# Minibinder mutations against a Muscinae fibrinogen C-terminal domain-containing protein

Target, a fibrinogen C-terminal domain-containing protein from Muscinae (possibly one domain of it): MEAMNRRIEDIWKKLEEVSQKQDEQTTQLQTLKPTTKEVIKPSCQAAAAKEKQNATANSQWTTILRRQDGSVDFYRNWTDYKKGFGNSPNGEFFIGLEKLHELTNSGPTQELTIILRDWDNEERYANFDNFKIGNESEKYKIESLGKYSGNAEDAMTFHLGKPFSTQDRNNGEANSTHCAQTWRGAWWFNNCFHSHLFGPYRQEKDKKSKGINWMQWKGFEYSLKFAEMKIRAKTDKTESKS

Starting binder: MFKSEKAEKLAEKAGKIFVKLYKKYKKEGRKEELKELIKLYYMIMAVYNGFKGDPEEYAEKVLSQ

In silico complex, binder last:
Amino acid sequence: MEAMNRRIEDIWKKLEEVSQKQDEQTTQLQTLKPTTKEVIKPSCQAAAAKEKQNATANSQWTTILRRQDGSVDFYRNWTDYKKGFGNSPNGEFFIGLEKLHELTNSGPTQELTIILRDWDNEERYANFDNFKIGNESEKYKIESLGKYSGNAEDAMTFHLGKPFSTQDRNNGEANSTHCAQTWRGAWWFNNCFHSHLFGPYRQEKDKKSKGINWMQWKGFEYSLKFAEMKIRAKTDKTESKS
Amino acid sequence: MFKSEKAEKLAEKAGKIFVKLYKKYKKEGRKEELKELIKLYYMIMAVYNGFKGDPEEYAEKVLSQ
């Protein structure tokens, strides 16, 4: 604990220096830059168009995870994560790692879309155009993700090649933290995460907590209001036209 | 599992700085500053989560993927 505090403090000082330099630059620039128009333009139109496209013809999105209200306990063992659990199709649920392996390995290449919403109802997405996980003997590791696109930033590539772990099964490297127990969830941990969508659900009053996290958007001390993972055959976008 | 109050507070402050500056540097196309910011945040996350190795080496490996 004392050694951890010293190591964190040393790194914090470097980050604080970056923040202080940026605050000085921001103060100097505040008299020069209007910002409201640039923020409005891309998010409103892109979000609306994206929703309509995803809801229309030939969409065969399969929802594999939903978090929305805390009605389902996601701090579960390996057996539960393998077979799936929760209140499909309209509630909180996880489809199961074995089914997800089948869906990503037995047919066309699957794309993955992740939809996130914060407590201000801002919505972001991340898309990966070649999502595949291994079988149980490979600990359902993420075998591929493909190319990132979206506006949530890429918090998944950090987990590429990493095995899945649950509260009762630490599949991390020999010297790694038991991330599933530490963060009370399950994931393809990499000592531990940039994203963690299977963590505890926190209500709005406790949103500044460890829970459902997407580091590049809200950090690891902000728990999201909504998270959903969906997959679909990739070839629907490119190969259907050629 | 238990962390000191100091480590928790520093991790919380680091997350706020990261999100603020990440958005700014990304919007402004400041790629080198974004890389350094990400590196520092990965180092803090690694140590906070109990990583025992060299956090700078770890963070550089992540950035070079």

All structures and binding changes here are computed predictions for each variant's interface, not measurements.

## 1. Position 45

With phenylalanine in place of Met45 in binder helix 2, the modelled interface improves. Methionine packs against target Met215 and Phe220; the ring keeps both and adds Trp183 and Phe193, probably filling this aromatic patch better. Binder Tyr41, Ile44 and Tyr58 also gain contacts. This candidate becomes the parent.

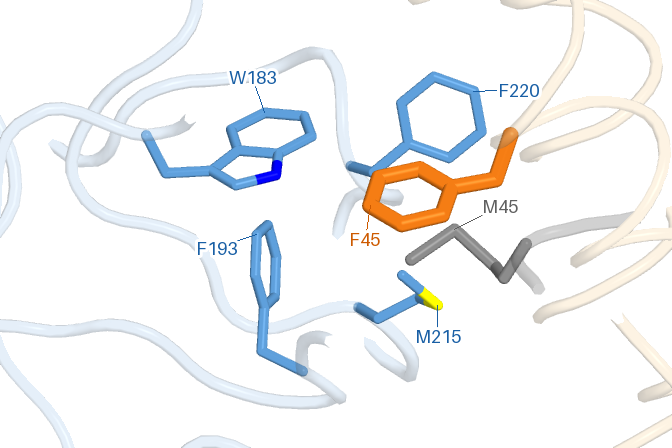
Phenylalanine in place of Met45 near target Trp183, Phe193, Met215 and Phe220, with the old side chain gray, the new orange and target residues blue. Here and below, any dashes link polar atoms that lie close in one sampled model; the text follows the consensus of the predictions, so the two can differ.

## 2. Position 22

Asparagine in place of Tyr22, in helix 1, is predicted to be harmless but no help. Packing against target Gln216 gives way to a hydrogen bond with its backbone. Gains and losses elsewhere may also offset each other. The parent stays.

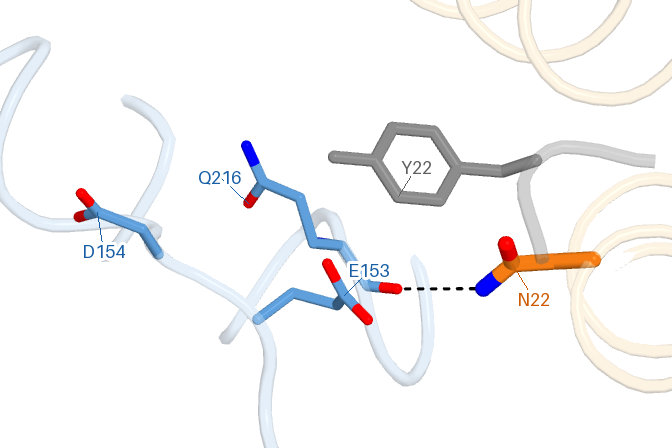
Asparagine in place of Tyr22, with target Glu153, Asp154 and Gln216.

## 3. Positions 22, 42 and 47

This candidate has phenylalanine in place of Tyr22, leucine in place of Tyr42 and serine in place of Val47. It ranks far worse, and its placement is uncertain. In the parent, Tyr22 meets target Gln216, Val47 meets Met4, Arg7 and Ile8, and Tyr42 lies against Phe158, His194 and Met215 while hydrogen-bonding to the Phe193 backbone. Leucine lacks a hydroxyl and serine offers little nonpolar surface, but the blame cannot be divided.

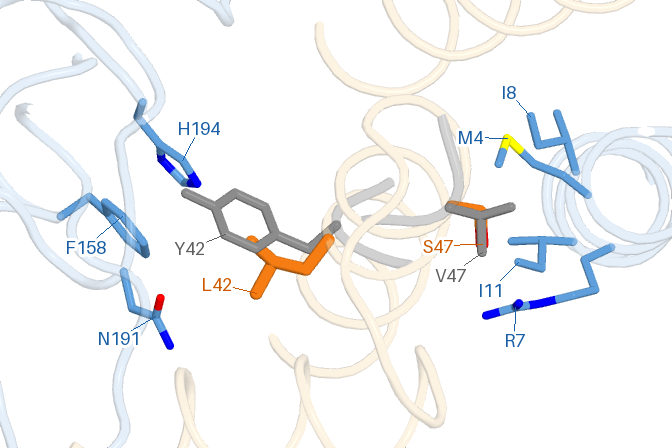
Serine in place of Val47 and leucine in place of Tyr42, with target residues including Arg7, Ile8, Phe158 and His194.

## 4. Position 19

The calculation disfavors phenylalanine in place of Val19 in helix 1. Both side chains touch target Trp217, so the ring finds no new partner. Despite gains elsewhere, binder Phe18 loses target Met215 and binder Ile44 loses Phe220, suggesting that the bulk disturbs the packing.

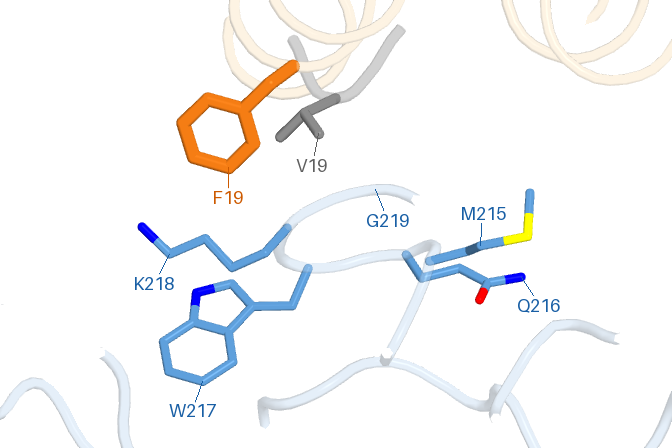
Phenylalanine in place of Val19, with target Met215 through Gly219.

## 5. Position 41

Asparagine in place of Tyr41 makes the modelled interface deteriorate sharply, leaving no reliable binding geometry. From helix 2, the tyrosine covers target Met215, Gly219 and Phe220 and hydrogen-bonds to the Phe220 backbone. Asparagine is probably too short to do either job.

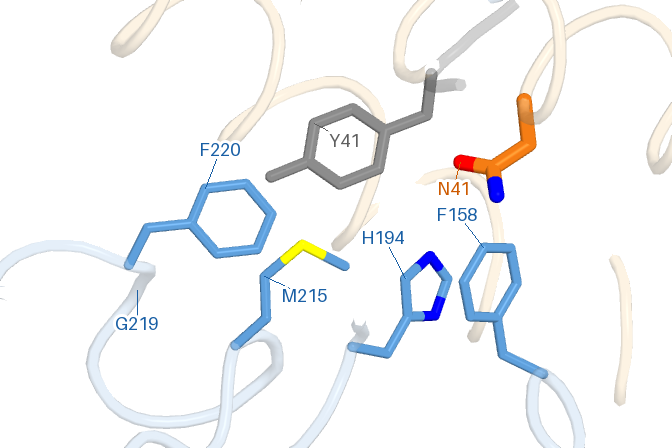
Asparagine in place of Tyr41, with target residues including Met215, Gly219 and Phe220.

## 6. Position 7

Glutamine in place of Ala7, early in helix 1, ranks worse, and the prediction cannot place the binder with confidence. Alanine only grazes target Asn5 and Ile8. There may be too little room beside this target helix for a longer side chain.

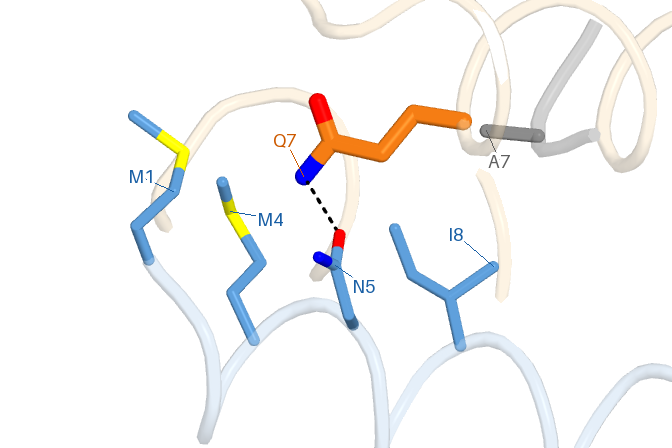
Glutamine in place of Ala7, with target Met1, Met4, Asn5 and Ile8.

## 7. Position 43

Glutamate in place of Met43, in helix 2, is predicted to be very harmful. No dependable pose emerges. Methionine rests on target Ile11, a hydrocarbon side chain that cannot compensate a charged group for losing its water.

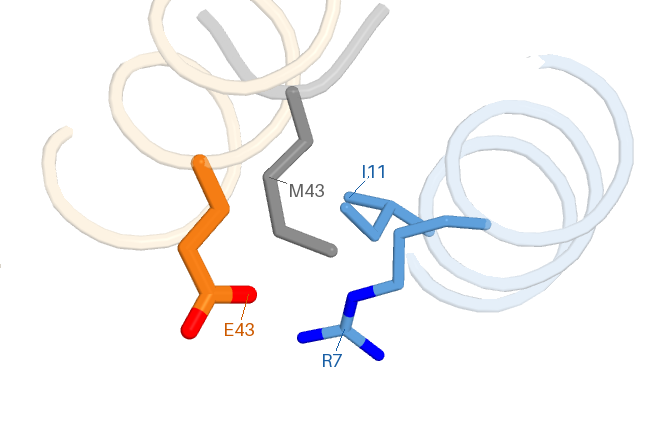
Glutamate in place of Met43, with target Arg7 and Ile11.

## 8. Position 18

With glutamine in place of Phe18 in helix 1, the candidate ranks far worse and its docking is unresolved. The parent's ring lies against target Met215 and Gln216. A flexible amide likely cannot replace that broad nonpolar face.

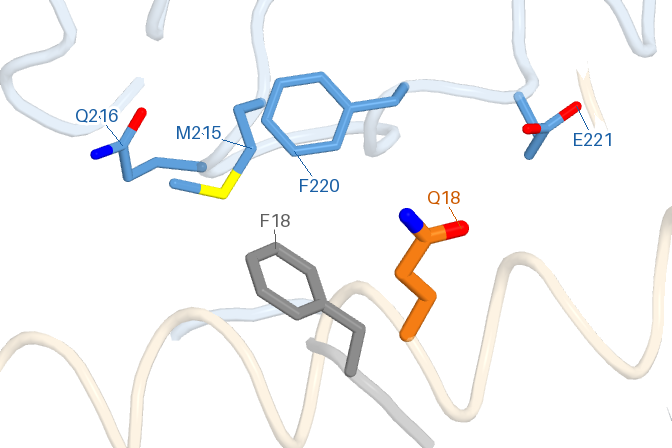
Glutamine in place of Phe18, with target Met215, Gln216, Phe220 and Glu221.

## 9. Position 17

Valine in place of Ile17, in helix 1, is favored by the calculation. Though one carbon smaller, it touches the same target residues, Trp12, Leu15 and Ser19, while binder Ile44 loses contact with Phe220. These contacts do not explain the gain. The mutation joins Phe45 in the parent.

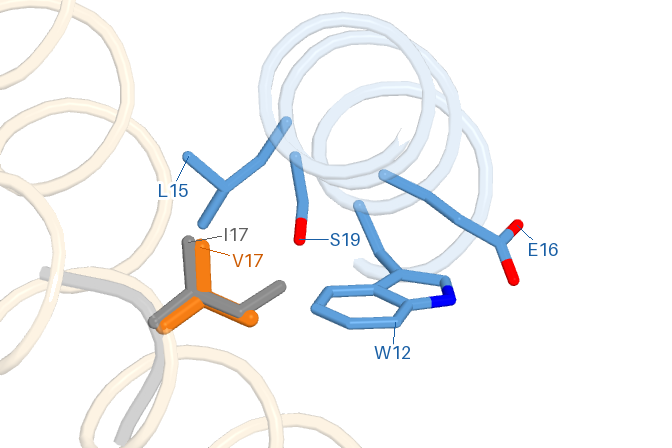
Valine in place of Ile17, with target Trp12, Leu15, Glu16 and Ser19.

## 10. Position 65

Isoleucine in place of Gln65, the binder's last residue, ranks better. Glutamine's hydrogen bond to target Asn190 is exchanged for a glancing contact with Thr157, and binder Asn49 gains a hydrogen bond to target Trp183. So light a touch leaves the cause unclear. The mutation is carried forward.

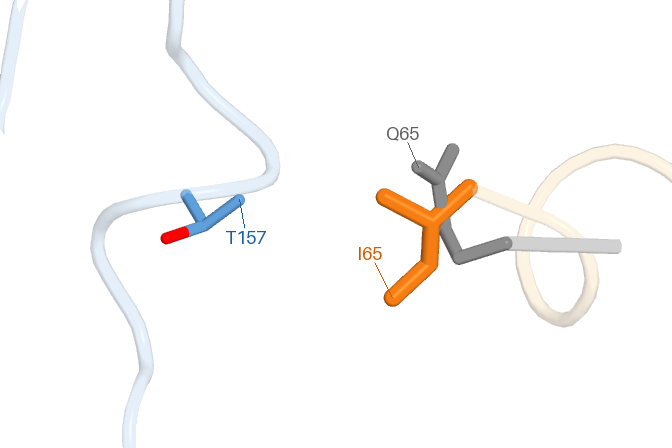
Isoleucine in place of Gln65 near target Thr157, with the old binder laid onto the new pose.

## 11. Position 43

The calculation strongly disfavors glutamine in place of Met43. It still touches target Ile11, but the binder shifts, and its Ala11 and Tyr22 lose target Phe220 and Glu153, respectively. Since neutral glutamine and charged glutamate both fare badly, the likely problem is polarity rather than charge alone.

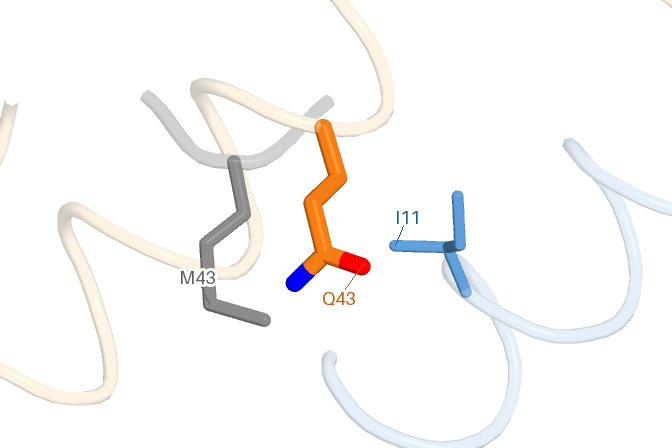
Glutamine in place of Met43, with target Ile11.

## 12. Position 52

With glutamate in place of Lys52, in the loop after helix 2, the modelled interface deteriorates. Both residues merely brush target Arg7, and the opposite charges form no salt bridge. Farther away, binder Glu12 loses its salt bridge to target Lys208 and binder Tyr22 leaves Gln216, so the effect may be indirect.

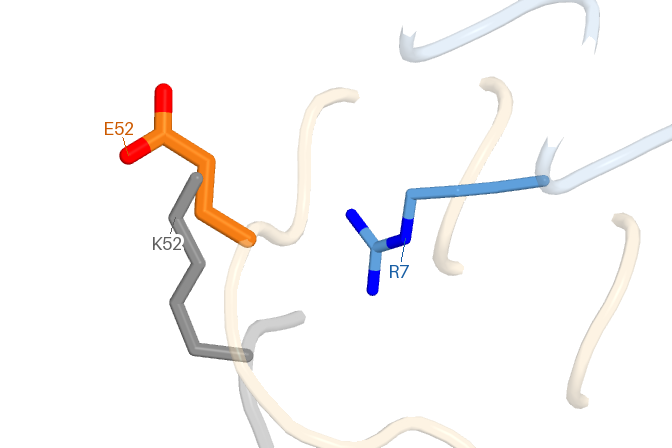
Glutamate in place of Lys52, with target Arg7.

## 13. Position 10

Phenylalanine in place of Leu10, in helix 1, ranks far worse. Its target partners remain Ile8, Glu9 and Trp12, so the contacts offer no explanation. The rigid ring may fit this helical surface less well than leucine.

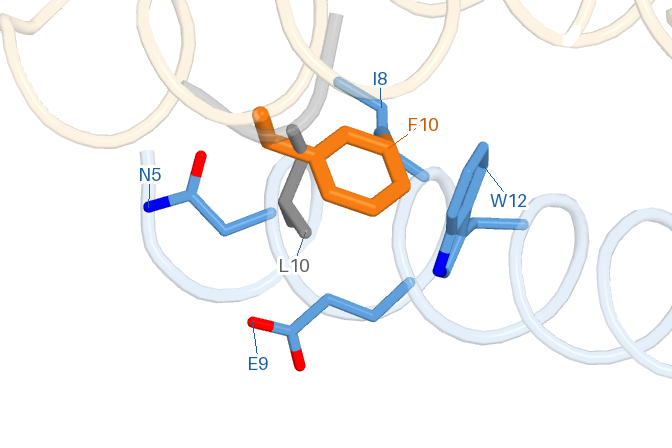
Phenylalanine in place of Leu10, with target Asn5, Ile8, Glu9 and Trp12.

## 14. Positions 44, 47 and 49

Helix 2 receives valine in place of Ile44, glutamine in place of Val47 and isoleucine in place of Asn49. Together they are predicted to be very harmful, with no trustworthy pose. In the parent, Ile44 packs against target Ile11, Val47 against Met4, Arg7 and Ile8, and Asn49 hydrogen-bonds to Trp183. Isoleucine cannot make that bond, and position 47 again turns polar, but neither effect is isolated.

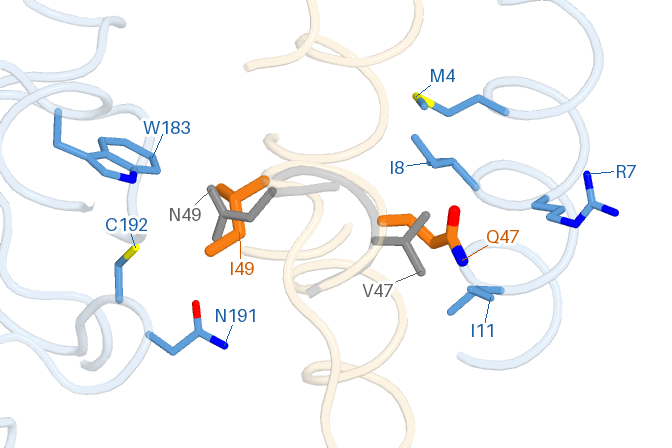
Glutamine in place of Val47 and isoleucine in place of Asn49, with target residues including Arg7, Ile8 and Trp183.

## 15. Positions 38, 52 and 53

This candidate combines phenylalanine in place of Ile38, glutamate in place of Lys52 and isoleucine in place of Gly53. The modelled interface improves. In helix 2, Ile38 has no consistent target partner, whereas the ring reaches His194 and Met215. Loop positions 52 and 53 leave target Arg7, giving up Gly53's backbone hydrogen bond, and lightly touch Asn191. Binder Tyr42 gains hydrogen bonds to the backbone of target Asn191, Cys192 and Phe193, while Asn49 loses its bond to target Trp183.

The new ring is a plausible contributor, and Glu52 alone ranked worse, but no single mutation can be credited. All three enter the parent.

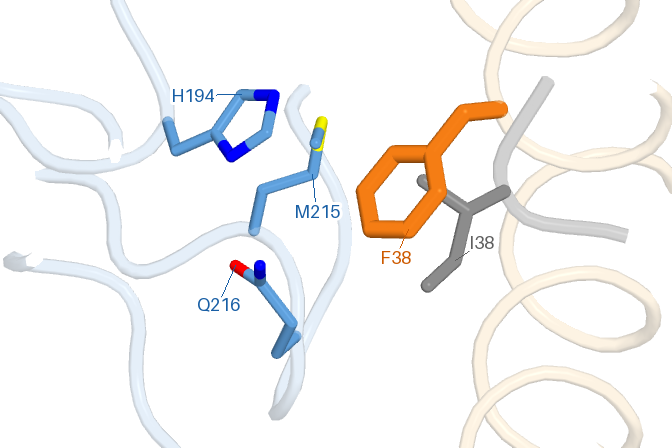
Phenylalanine in place of Ile38, with target His194, Met215 and Gln216.

## 16. Positions 6, 41 and 49

With tyrosine in place of Lys6, phenylalanine in place of Tyr41 and aspartate in place of Asn49, the candidate ranks far worse and has no well-defined pose. The mutations remove Lys6's salt bridge to target Glu9, delete the Tyr41 hydroxyl that presumably bonds to the target Phe220 backbone, and put a charge where Asn49 meets target Trp183. Any of these could matter. The parent stays.

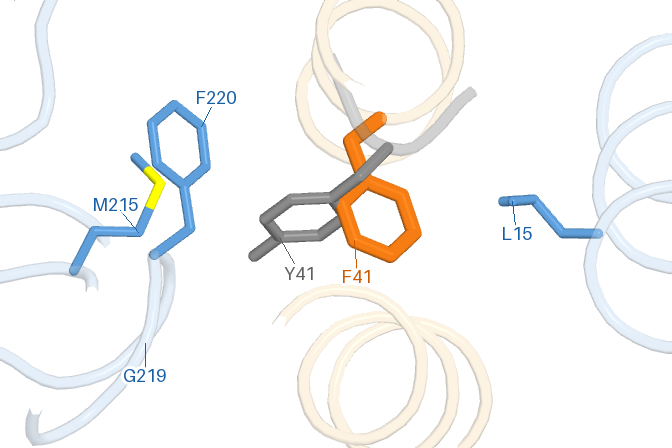
Phenylalanine in place of Tyr41, with target Leu15, Met215, Gly219 and Phe220.

## What the target wants

The best design is candidate 15, carrying Val17, Phe38, Phe45, Glu52, Ile53 and Ile65. It ranks far better than the start, with a confidently predicted interface.

Final binder: MFKSEKAEKLAEKAGKVFVKLYKKYKKEGRKEELKELFKLYYMIFAVYNGFEIDPEEYAEKVLSI

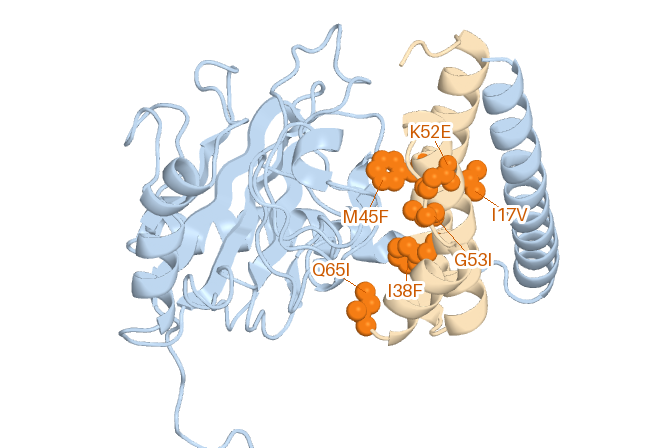
The final complex, with the target pale blue, the binder pale orange and side chains that differ from the start as orange spheres.

The predictions favor aromatic binder residues against the target patch formed by Trp183, Phe193, Met215 and Phe220: phenylalanine at 18 and 45, and tyrosine at 41, which also bonds to the target backbone. Phe38 and Tyr42 extend this surface toward target residues 191 to 194, though neither is tested alone.

Against the target helix bearing Ile8, Ile11, Trp12 and Leu15, they favor nonpolar side chains of modest size: binder Ala7, Leu10, Val17 and Met43, with Ile44 and Val47 supported less directly. At the edges, position 22 accepts tyrosine or asparagine, and isoleucine is preferred to glutamine at 65.

The calculation disfavors polar replacements at binder positions 18 and 43, asparagine at 41, extra bulk at 7, 10 and 19, and glutamate at 52 on its own. A larger ring is predicted to help at 45, where it reaches new partners, and to hurt at 10 and 19, where it reaches none.